Designing a minibinder against Endonuclease-8

The target is Endonuclease-8 from Actinomycetes, a member of a family of DNA repair enzymes.

Target sequence: MRLDAAIGKLRLAAVPEGHSIHRLAARHAELFAGDKVHAASPQGRFAEGAARLAGTVLEGTEAYGKHLLHHYAGELTLHVHLGLYGKFADGPGEPPPPVGQVRLRLTSDLHWLDLRGPTACELLTPPEVAALRERLGPTRCAPTPTRPGRTPGSPAARRRSRRCCWTSPWWPARG

Starting binder, 65 residues in three helices: QISEALIEQMIEDAIDIYIQAREDPEYRDMSYDEIMEKAAEMYDNEEQKEMFKFIFKTIVRLLSQ

In silico complex, binder last:
Amino acid sequence: MRLDAAIGKLRLAAVPEGHSIHRLAARHAELFAGDKVHAASPQGRFAEGAARLAGTVLEGTEAYGKHLLHHYAGELTLHVHLGLYGKFADGPGEPPPPVGQVRLRLTSDLHWLDLRGPTACELLTPPEVAALRERLGPTRCAPTPTRPGRTPGSPAARRRSRRCCWTSPWWPARG
Amino acid sequence: QISEALIEQMIEDAIDIYIQAREDPEYRDMSYDEIMEKAAEMYDNEEQKEMFKFIFKTIVRLLSQ
């Protein structure tokens, strides 16, 4: 490993806002809402959940504080908490071979999405979603509405509160 | 079992974690050893966990000097 490359990475670490849960929810809805998904767990630790998601339609997404929710047909909600080290990656077309610890891979005809290293990745029923909201308390961030197709209409944050302050999205380096 | 691609991913992850741990109020007070041990749990086997820990310790040593 070259120190130059590591130092260059640190200098680029002016905090990217691409890990905002609100932005992830909007992005995932753009990629998949209204579509039937294929799902797998290449690392295997979410194999049962991936099997239940496979062949379902994503109806919408939402950020609830630091928690990401995907709402699928059939009363299935995917709950993700990234924690410090959880990451999503996505891209068009066919996904690359998985590298390491991919917990969940979602694909459609047009896009793929990989989740690595979350502190929570689970399927919830509606009562379990209600219990999660109760445990976490109220949040002021507007949820992403259910989308009627592939044309996204993402709500923009309007408020100056810390929960909803979104004045300058950071997306120039999308892959 | 530990490809070049996985090693590169571990390096990128370690750098990102090092940076975010200093900035995120939820994790700012955790020691780097605690962070390392928790982050290593994202890997499936002991060989991968030990490689990540080596990489993370190296990143911390080089960048906190």

The site consists mostly of target loops, including G83, L84, Y85 and G86 and the stretch V99, G100 and Q101. Nearby are the target's positively charged K66, K87 and R116, and its nonpolar M1 and L10. All structures and binding effects described here come from a computer model, and none has been measured.

Each variant is built on and compared with the current lead, the best design up to that point. Residues belong to the binder unless identified as the target's.

What does A21M do in the first helix?

Result: The predicted effect is negative. Both alanine and methionine only graze target L84. Q20 gains a hydrogen bond to that residue's backbone, but Y27 loses its own, and L6 leaves target V99. The longer side chain may disturb its neighbors while adding little packing. A21 stays.

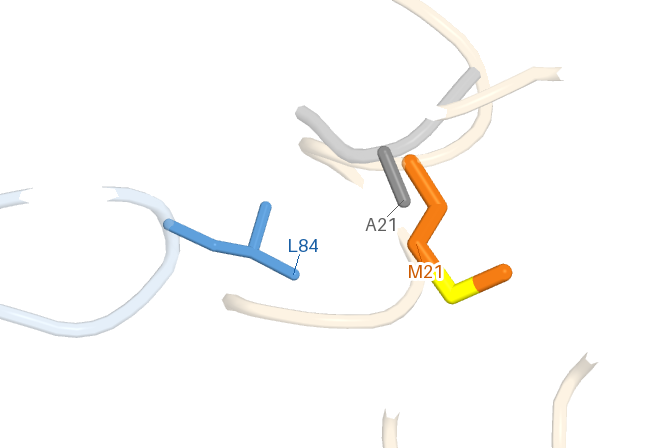
A21M near target L84, with the old side chain gray, the new one orange and target residues blue, as in all close-ups. In every panel, a dashed line is a polar contact in that particular model; the text goes by what most predictions agree on, which may be fewer bonds.

How does Y27E fare in the loop after the first helix?

Result: The modelled interaction gets weaker. Tyrosine lies against target G83 and L84 and hydrogen-bonds to the L84 backbone, whereas glutamate only touches target K66. The binder shifts, gaining contacts along its second helix while A5 and L6 leave target V99. A small charged side chain seems a poor substitute for the ring, and Y27 is kept.

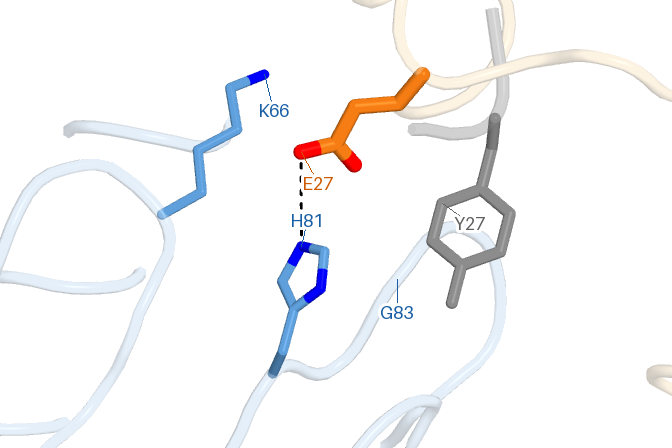
Y27E with target K66, H81 and G83, the old binder overlaid on the new pose.

What about A5E, near the N-terminus?

Result: It is predicted to be tolerated, with no clear change. Glutamate touches target V99 as alanine does, although the binder moves and loses contacts with target A6 and L10. This position appears to have room for a charge. The current lead is unchanged.

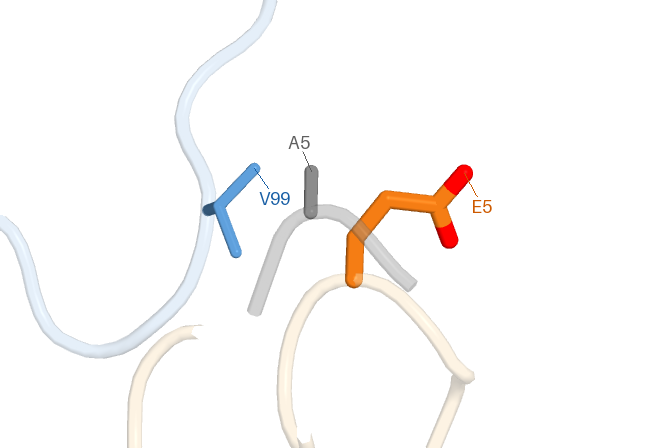
A5E beside target V99.

What happens with K38P in the second helix?

Result: This mutation is predicted to be damaging. Proline sits closer against target Y85 than lysine does, and D44 gains a hydrogen bond to target Q101, but the first helix loses contacts with target V99 and A6. Proline cannot donate a helical backbone hydrogen bond, so distortion may outweigh the local gains. K38 stays.

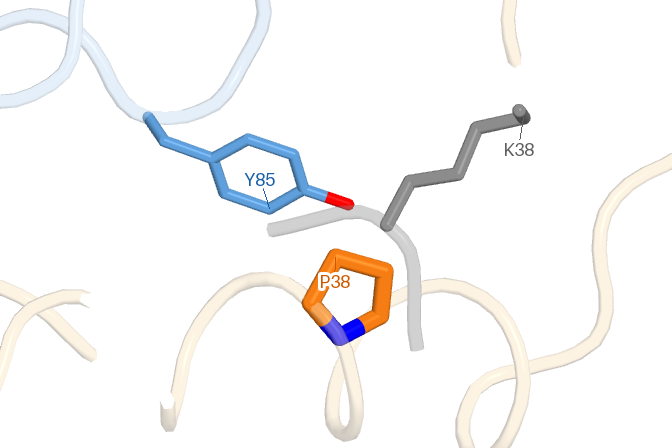
K38P beside target Y85.

How does M42L, at the end of the second helix, compare?

Result: The modelled interaction gets stronger. Methionine rests against target Y85 and Q101, while leucine makes a backbone-to-backbone hydrogen bond with Q101. In the shifted pose, D13 meets target K87, A21 meets target L84 and K38 meets target Y85. The shorter, branched side chain probably lets the binder settle more closely. This variant becomes the current lead.

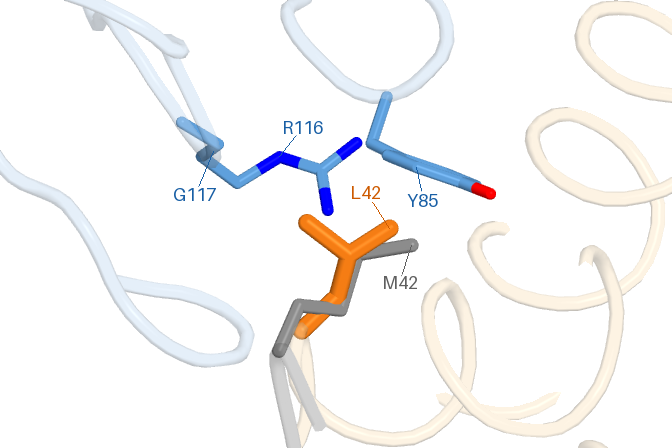
M42L with target Y85, R116 and G117, the old binder overlaid on the new pose.

What does I19E do in the first helix?

Result: Predicted binding weakens. Isoleucine packs against target L10 and A13, but glutamate touches target P16 instead as the binder moves. A carboxylate is presumably ill suited to that nonpolar patch, and I19 is retained.

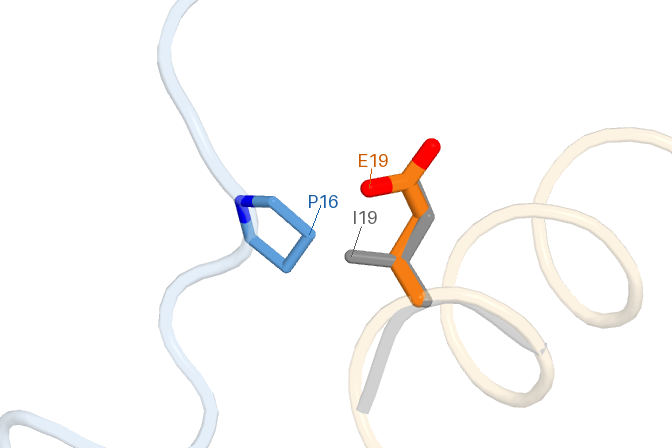
I19E near target P16, the old binder overlaid on the new pose.

How does the combination I19R+S31R+E34D+L42M fare?

Result: The predicted effect is strongly negative. R19 trades nonpolar packing for a salt bridge with target E17. M42 returns to target Y85 without the backbone bond to target Q101, and D44 also loses its bond to Q101. Neither R31 nor D34 holds a steady contact. Reversing M42L probably contributes, but the loss cannot be assigned to one mutation. None is kept.

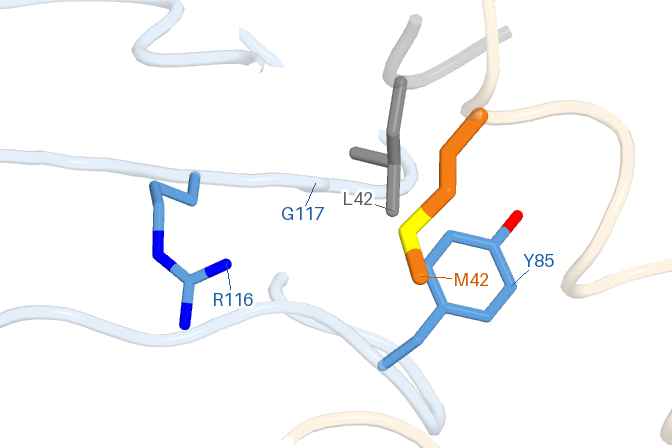
L42M, one mutation of this variant, with target Y85, R116 and G117.

And I11M+D13E+Y27I+L42K?

Result: This set is predicted to be very damaging. The model finds no reliable placement for the binder, so new contacts cannot be read. In the current lead, I11 grazes target M1, D13 pairs with target R116, and Y27 and L42 hydrogen-bond to the backbones of target L84 and Q101, respectively. Altering these together may remove too much support, and the variant is dropped.

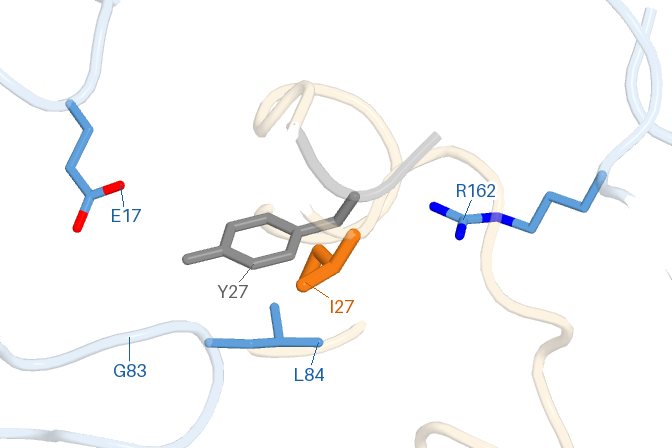
Y27I with target E17, G83, L84 and R162, the variant overlaid on the earlier design's pose.

What is the effect of Q20K in the first helix?

Result: The modelled interaction gets much stronger. Glutamine simply packs against target L84. Lysine keeps that contact and adds a hydrogen bond to the target G83 backbone and a salt bridge with target E17. The pose adjusts, and E12 and D13 form salt bridges with target K87. Lysine likely fits because its hydrocarbon stem can lie along leucine while its charged tip reaches oxygen atoms. The current lead now carries M42L+Q20K.

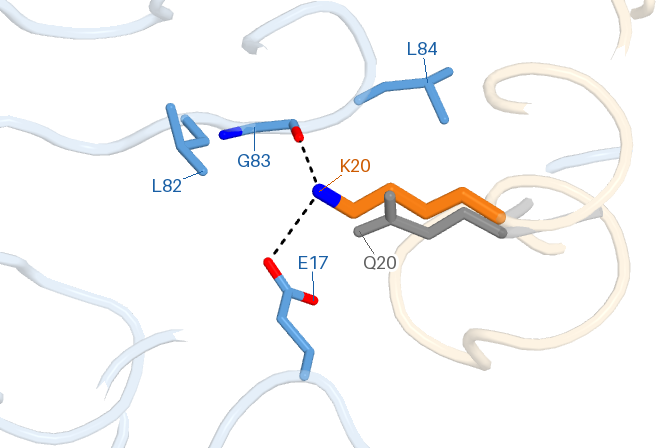
Q20K with target E17, L82, G83 and L84.

What does I35Q do in the second helix?

Result: It is predicted to be highly damaging. Glutamine still touches target L84, but the binder shifts, A21 loses that same leucine and K20 parts from target E17. A polar amide is probably a poor replacement in the nonpolar cluster around target L84, and it may also loosen the binder's own packing. I35 stays.

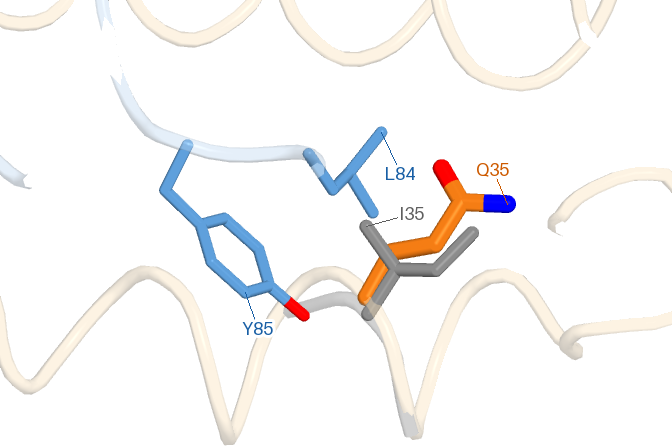
I35Q with target L84 and Y85, the old binder overlaid on the new pose.

How does D44L fare in the loop after the second helix?

Result: Predicted binding weakens sharply. Aspartate hydrogen-bonds to target Q101, whereas leucine can only rest against target G100 and Q101. Some packing appears elsewhere, but E12 and D13 lose their salt bridges with target K87, and K20 its bridge with target E17. The polar link at position 44 may help set the whole binder's orientation. Leucine is not adopted.

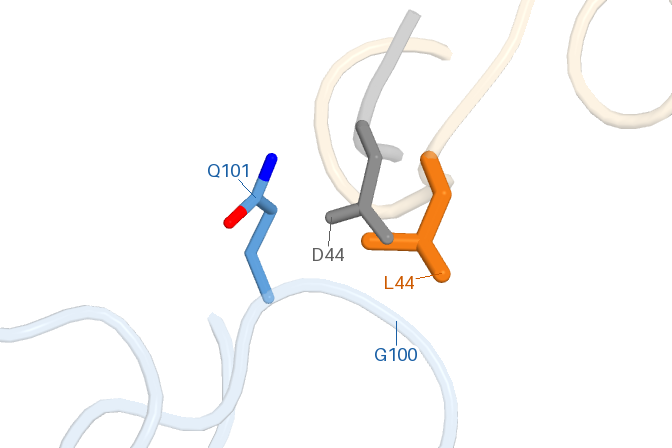
D44L with target G100 and Q101.

What happens with L42P?

Result: The predicted effect is large and negative. Proline touches target Y85, but the backbone hydrogen bond with target Q101 disappears. The binder gains contacts at target V99 and loses the salt bridge from E12 to target K87. Proline's rigid ring and missing amide hydrogen plausibly spoil the backbone pairing, and L42 remains.

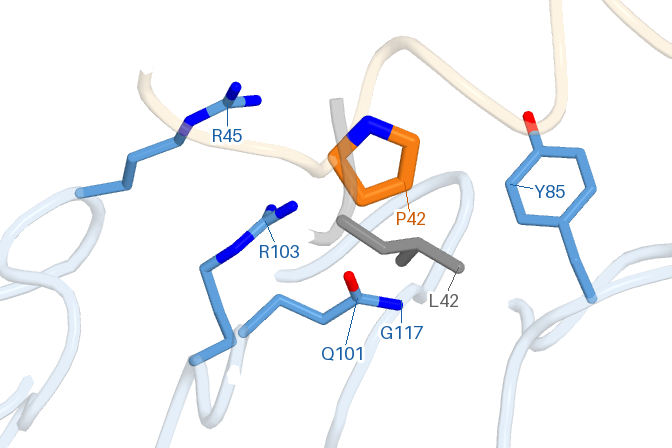
L42P with target R45, Y85, Q101, R103 and G117.

What about M30L, in the loop between the first two helices?

Result: The mutation is predicted to be tolerated, with little difference either way. Both side chains only brush target L84 and Y85, so this conservative swap changes little locally. I15 and L63 gain contact with target L10 without evident benefit. The current lead keeps M30.

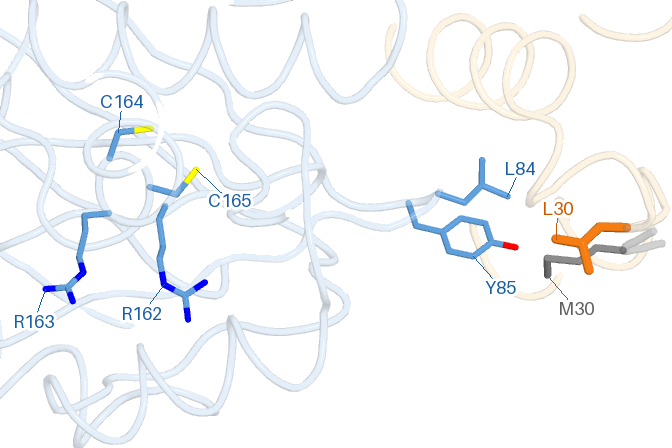
M30L with target L84, Y85 and R162 to C165.

How does A5D compare?

Result: The predicted effect is neutral. In this background, neither alanine nor aspartate stays in touch with the target. The shifted pose loses the salt bridge from K20 to target E17, but also separates D24 from that like-charged glutamate. Those changes may offset each other, or the bridge may be dispensable. A5D is not carried forward.

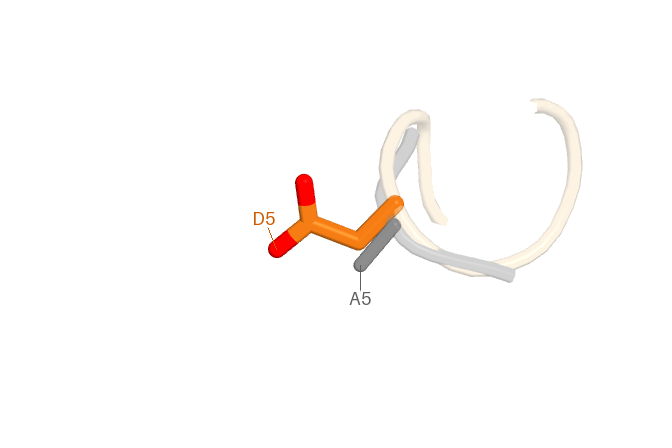
A5D, the old binder overlaid on the new pose, with no target residue close enough to be drawn.

What does E12F+Y27R+R28L+I35K do?

Result: The modelled interaction gets far weaker. F12 touches target A14 in place of the salt bridge to target K87, and D13 loses its bridge there too. R27 and K35 still reach target L84, but tyrosine's hydrogen bond is gone. Position 28 has no lasting contact before or after. Surrounding a leucine with charges is a plausible cost, though no mutation is isolated here. The set is discarded.

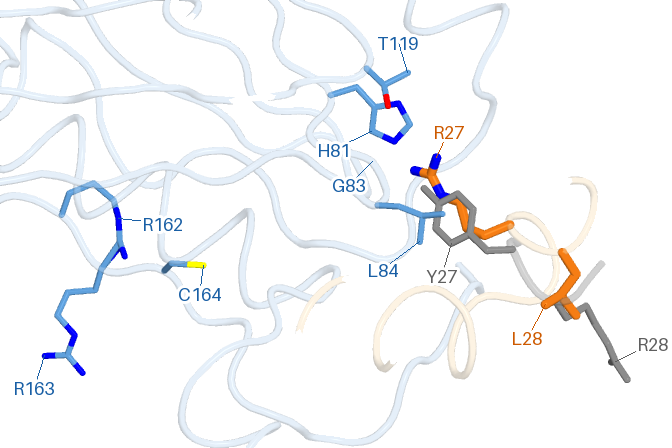
Y27R+R28L with target H81, G83, L84, T119 and R162 to C164.

What is the effect of Y27L alone?

Result: It is predicted to be severely damaging. No dependable pose emerges, so leucine's contacts are unknown. Tyrosine both packs against target L84 and hydrogen-bonds to its backbone. Taken with Y27E, this suggests that neither a polar nor a nonpolar side chain replaces the combination of ring and hydroxyl. Y27 stays.

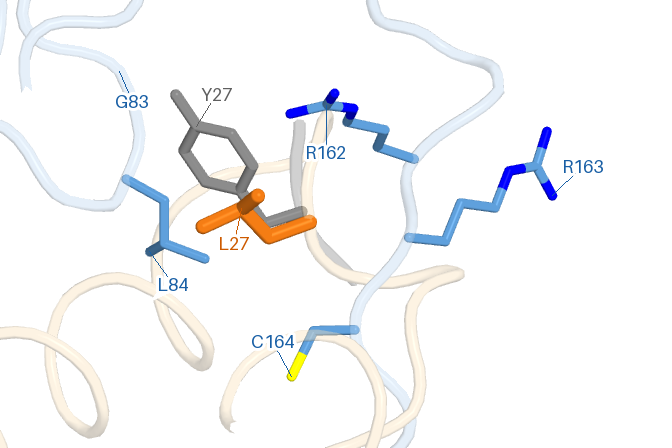
Y27L with target G83, L84 and R162 to C164, the variant overlaid on the earlier design's pose.

How does A5E+K38Q+E41L+D44N fare?

Result: The combination is predicted to be advantageous. N44 preserves the hydrogen bond to target Q101 and adds packing against target G100. Q38 lies against target Y85 as lysine does, L41 grazes target Q101 as glutamate does, and E5 has no steady contact. K20 and D24 both part from target E17. No single mutation can be credited, but alongside D44L the outcome suggests that position 44 needs hydrogen bonding more than charge. All four mutations join the current lead.

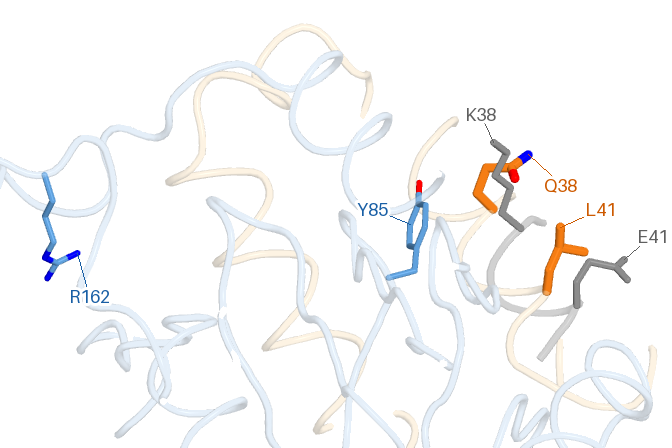
K38Q+E41L with target Y85 and R162.

What does M51Y do in the third helix?

Result: Predicted binding is essentially unchanged. The pose moves, but neither methionine nor tyrosine keeps contact with the target, which probably explains the indifference. M51 is retained.

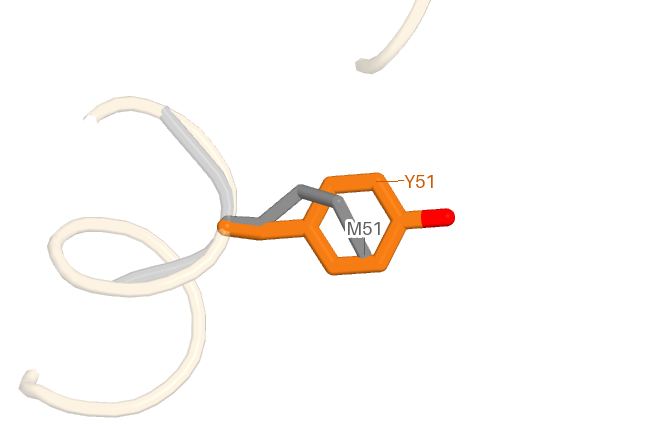
M51Y, the old binder overlaid on the new pose, with no target residue close enough to be drawn.

What happens with E12D in the first helix?

Result: It is predicted to be tolerated, without a clear gain. Glutamate forms a salt bridge with target K87, while the shorter aspartate pairs with target K9, and L63 gains contact with target L10. Exchanging one lysine partner for another appears to be an even trade. The current lead keeps E12.

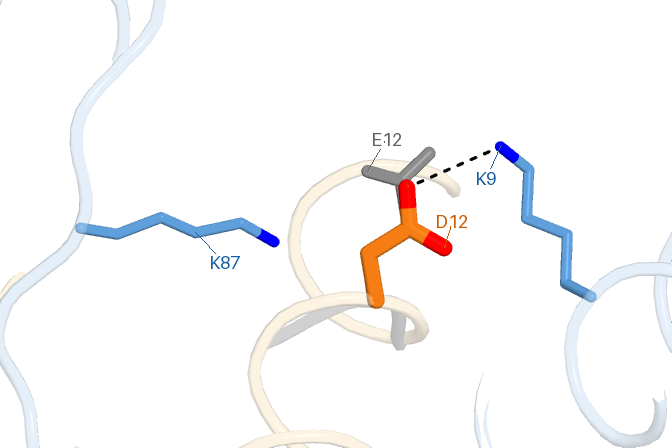
E12D with target K9 and K87.

The best design overall carries A5E+Q20K+K38Q+E41L+M42L+D44N. Its predicted binding is much stronger than that of the starting binder, and its interface is modelled with confidence.

Final sequence: QISEELIEQMIEDAIDIYIKAREDPEYRDMSYDEIMEQAALLYNNEEQKEMFKFIFKTIVRLLSQ

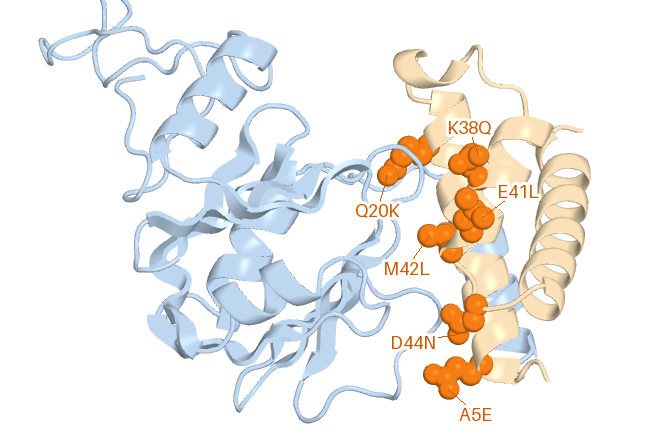
The final complex, with the target pale blue, the binder pale orange and side chains that differ from the start as orange spheres.

What does this target want from a binder?

The predictions favor a close fit around target G83, L84 and Y85. I17, A21, I35 and A39 supply nonpolar packing, while Y27 and K20 combine packing with hydrogen bonds to the target backbone. Lysine at position 20 gives the largest predicted gain from a single mutation, and its G83 bond persists in the final design although its salt bridge with target E17 does not.

At target Q101, the predictions favor leucine at position 42, with its backbone paired to the target's, and a hydrogen-bonding side chain such as asparagine or aspartate at 44. Acidic residues complement the surrounding positive charge: E12, D13 and D16 meet target K87, D13 also meets target R116, and D24 and E26 meet target K66. Most of these pairs are not tested individually.

The modelled outcomes argue against replacing Y27, enlarging A21 to methionine, putting glutamate at 19 or glutamine at 35, placing proline at 38 or 42, and using leucine at 44. Positions 5, 30 and 51, which touch the target lightly or not at all, accept the substitutions tried with little predicted effect.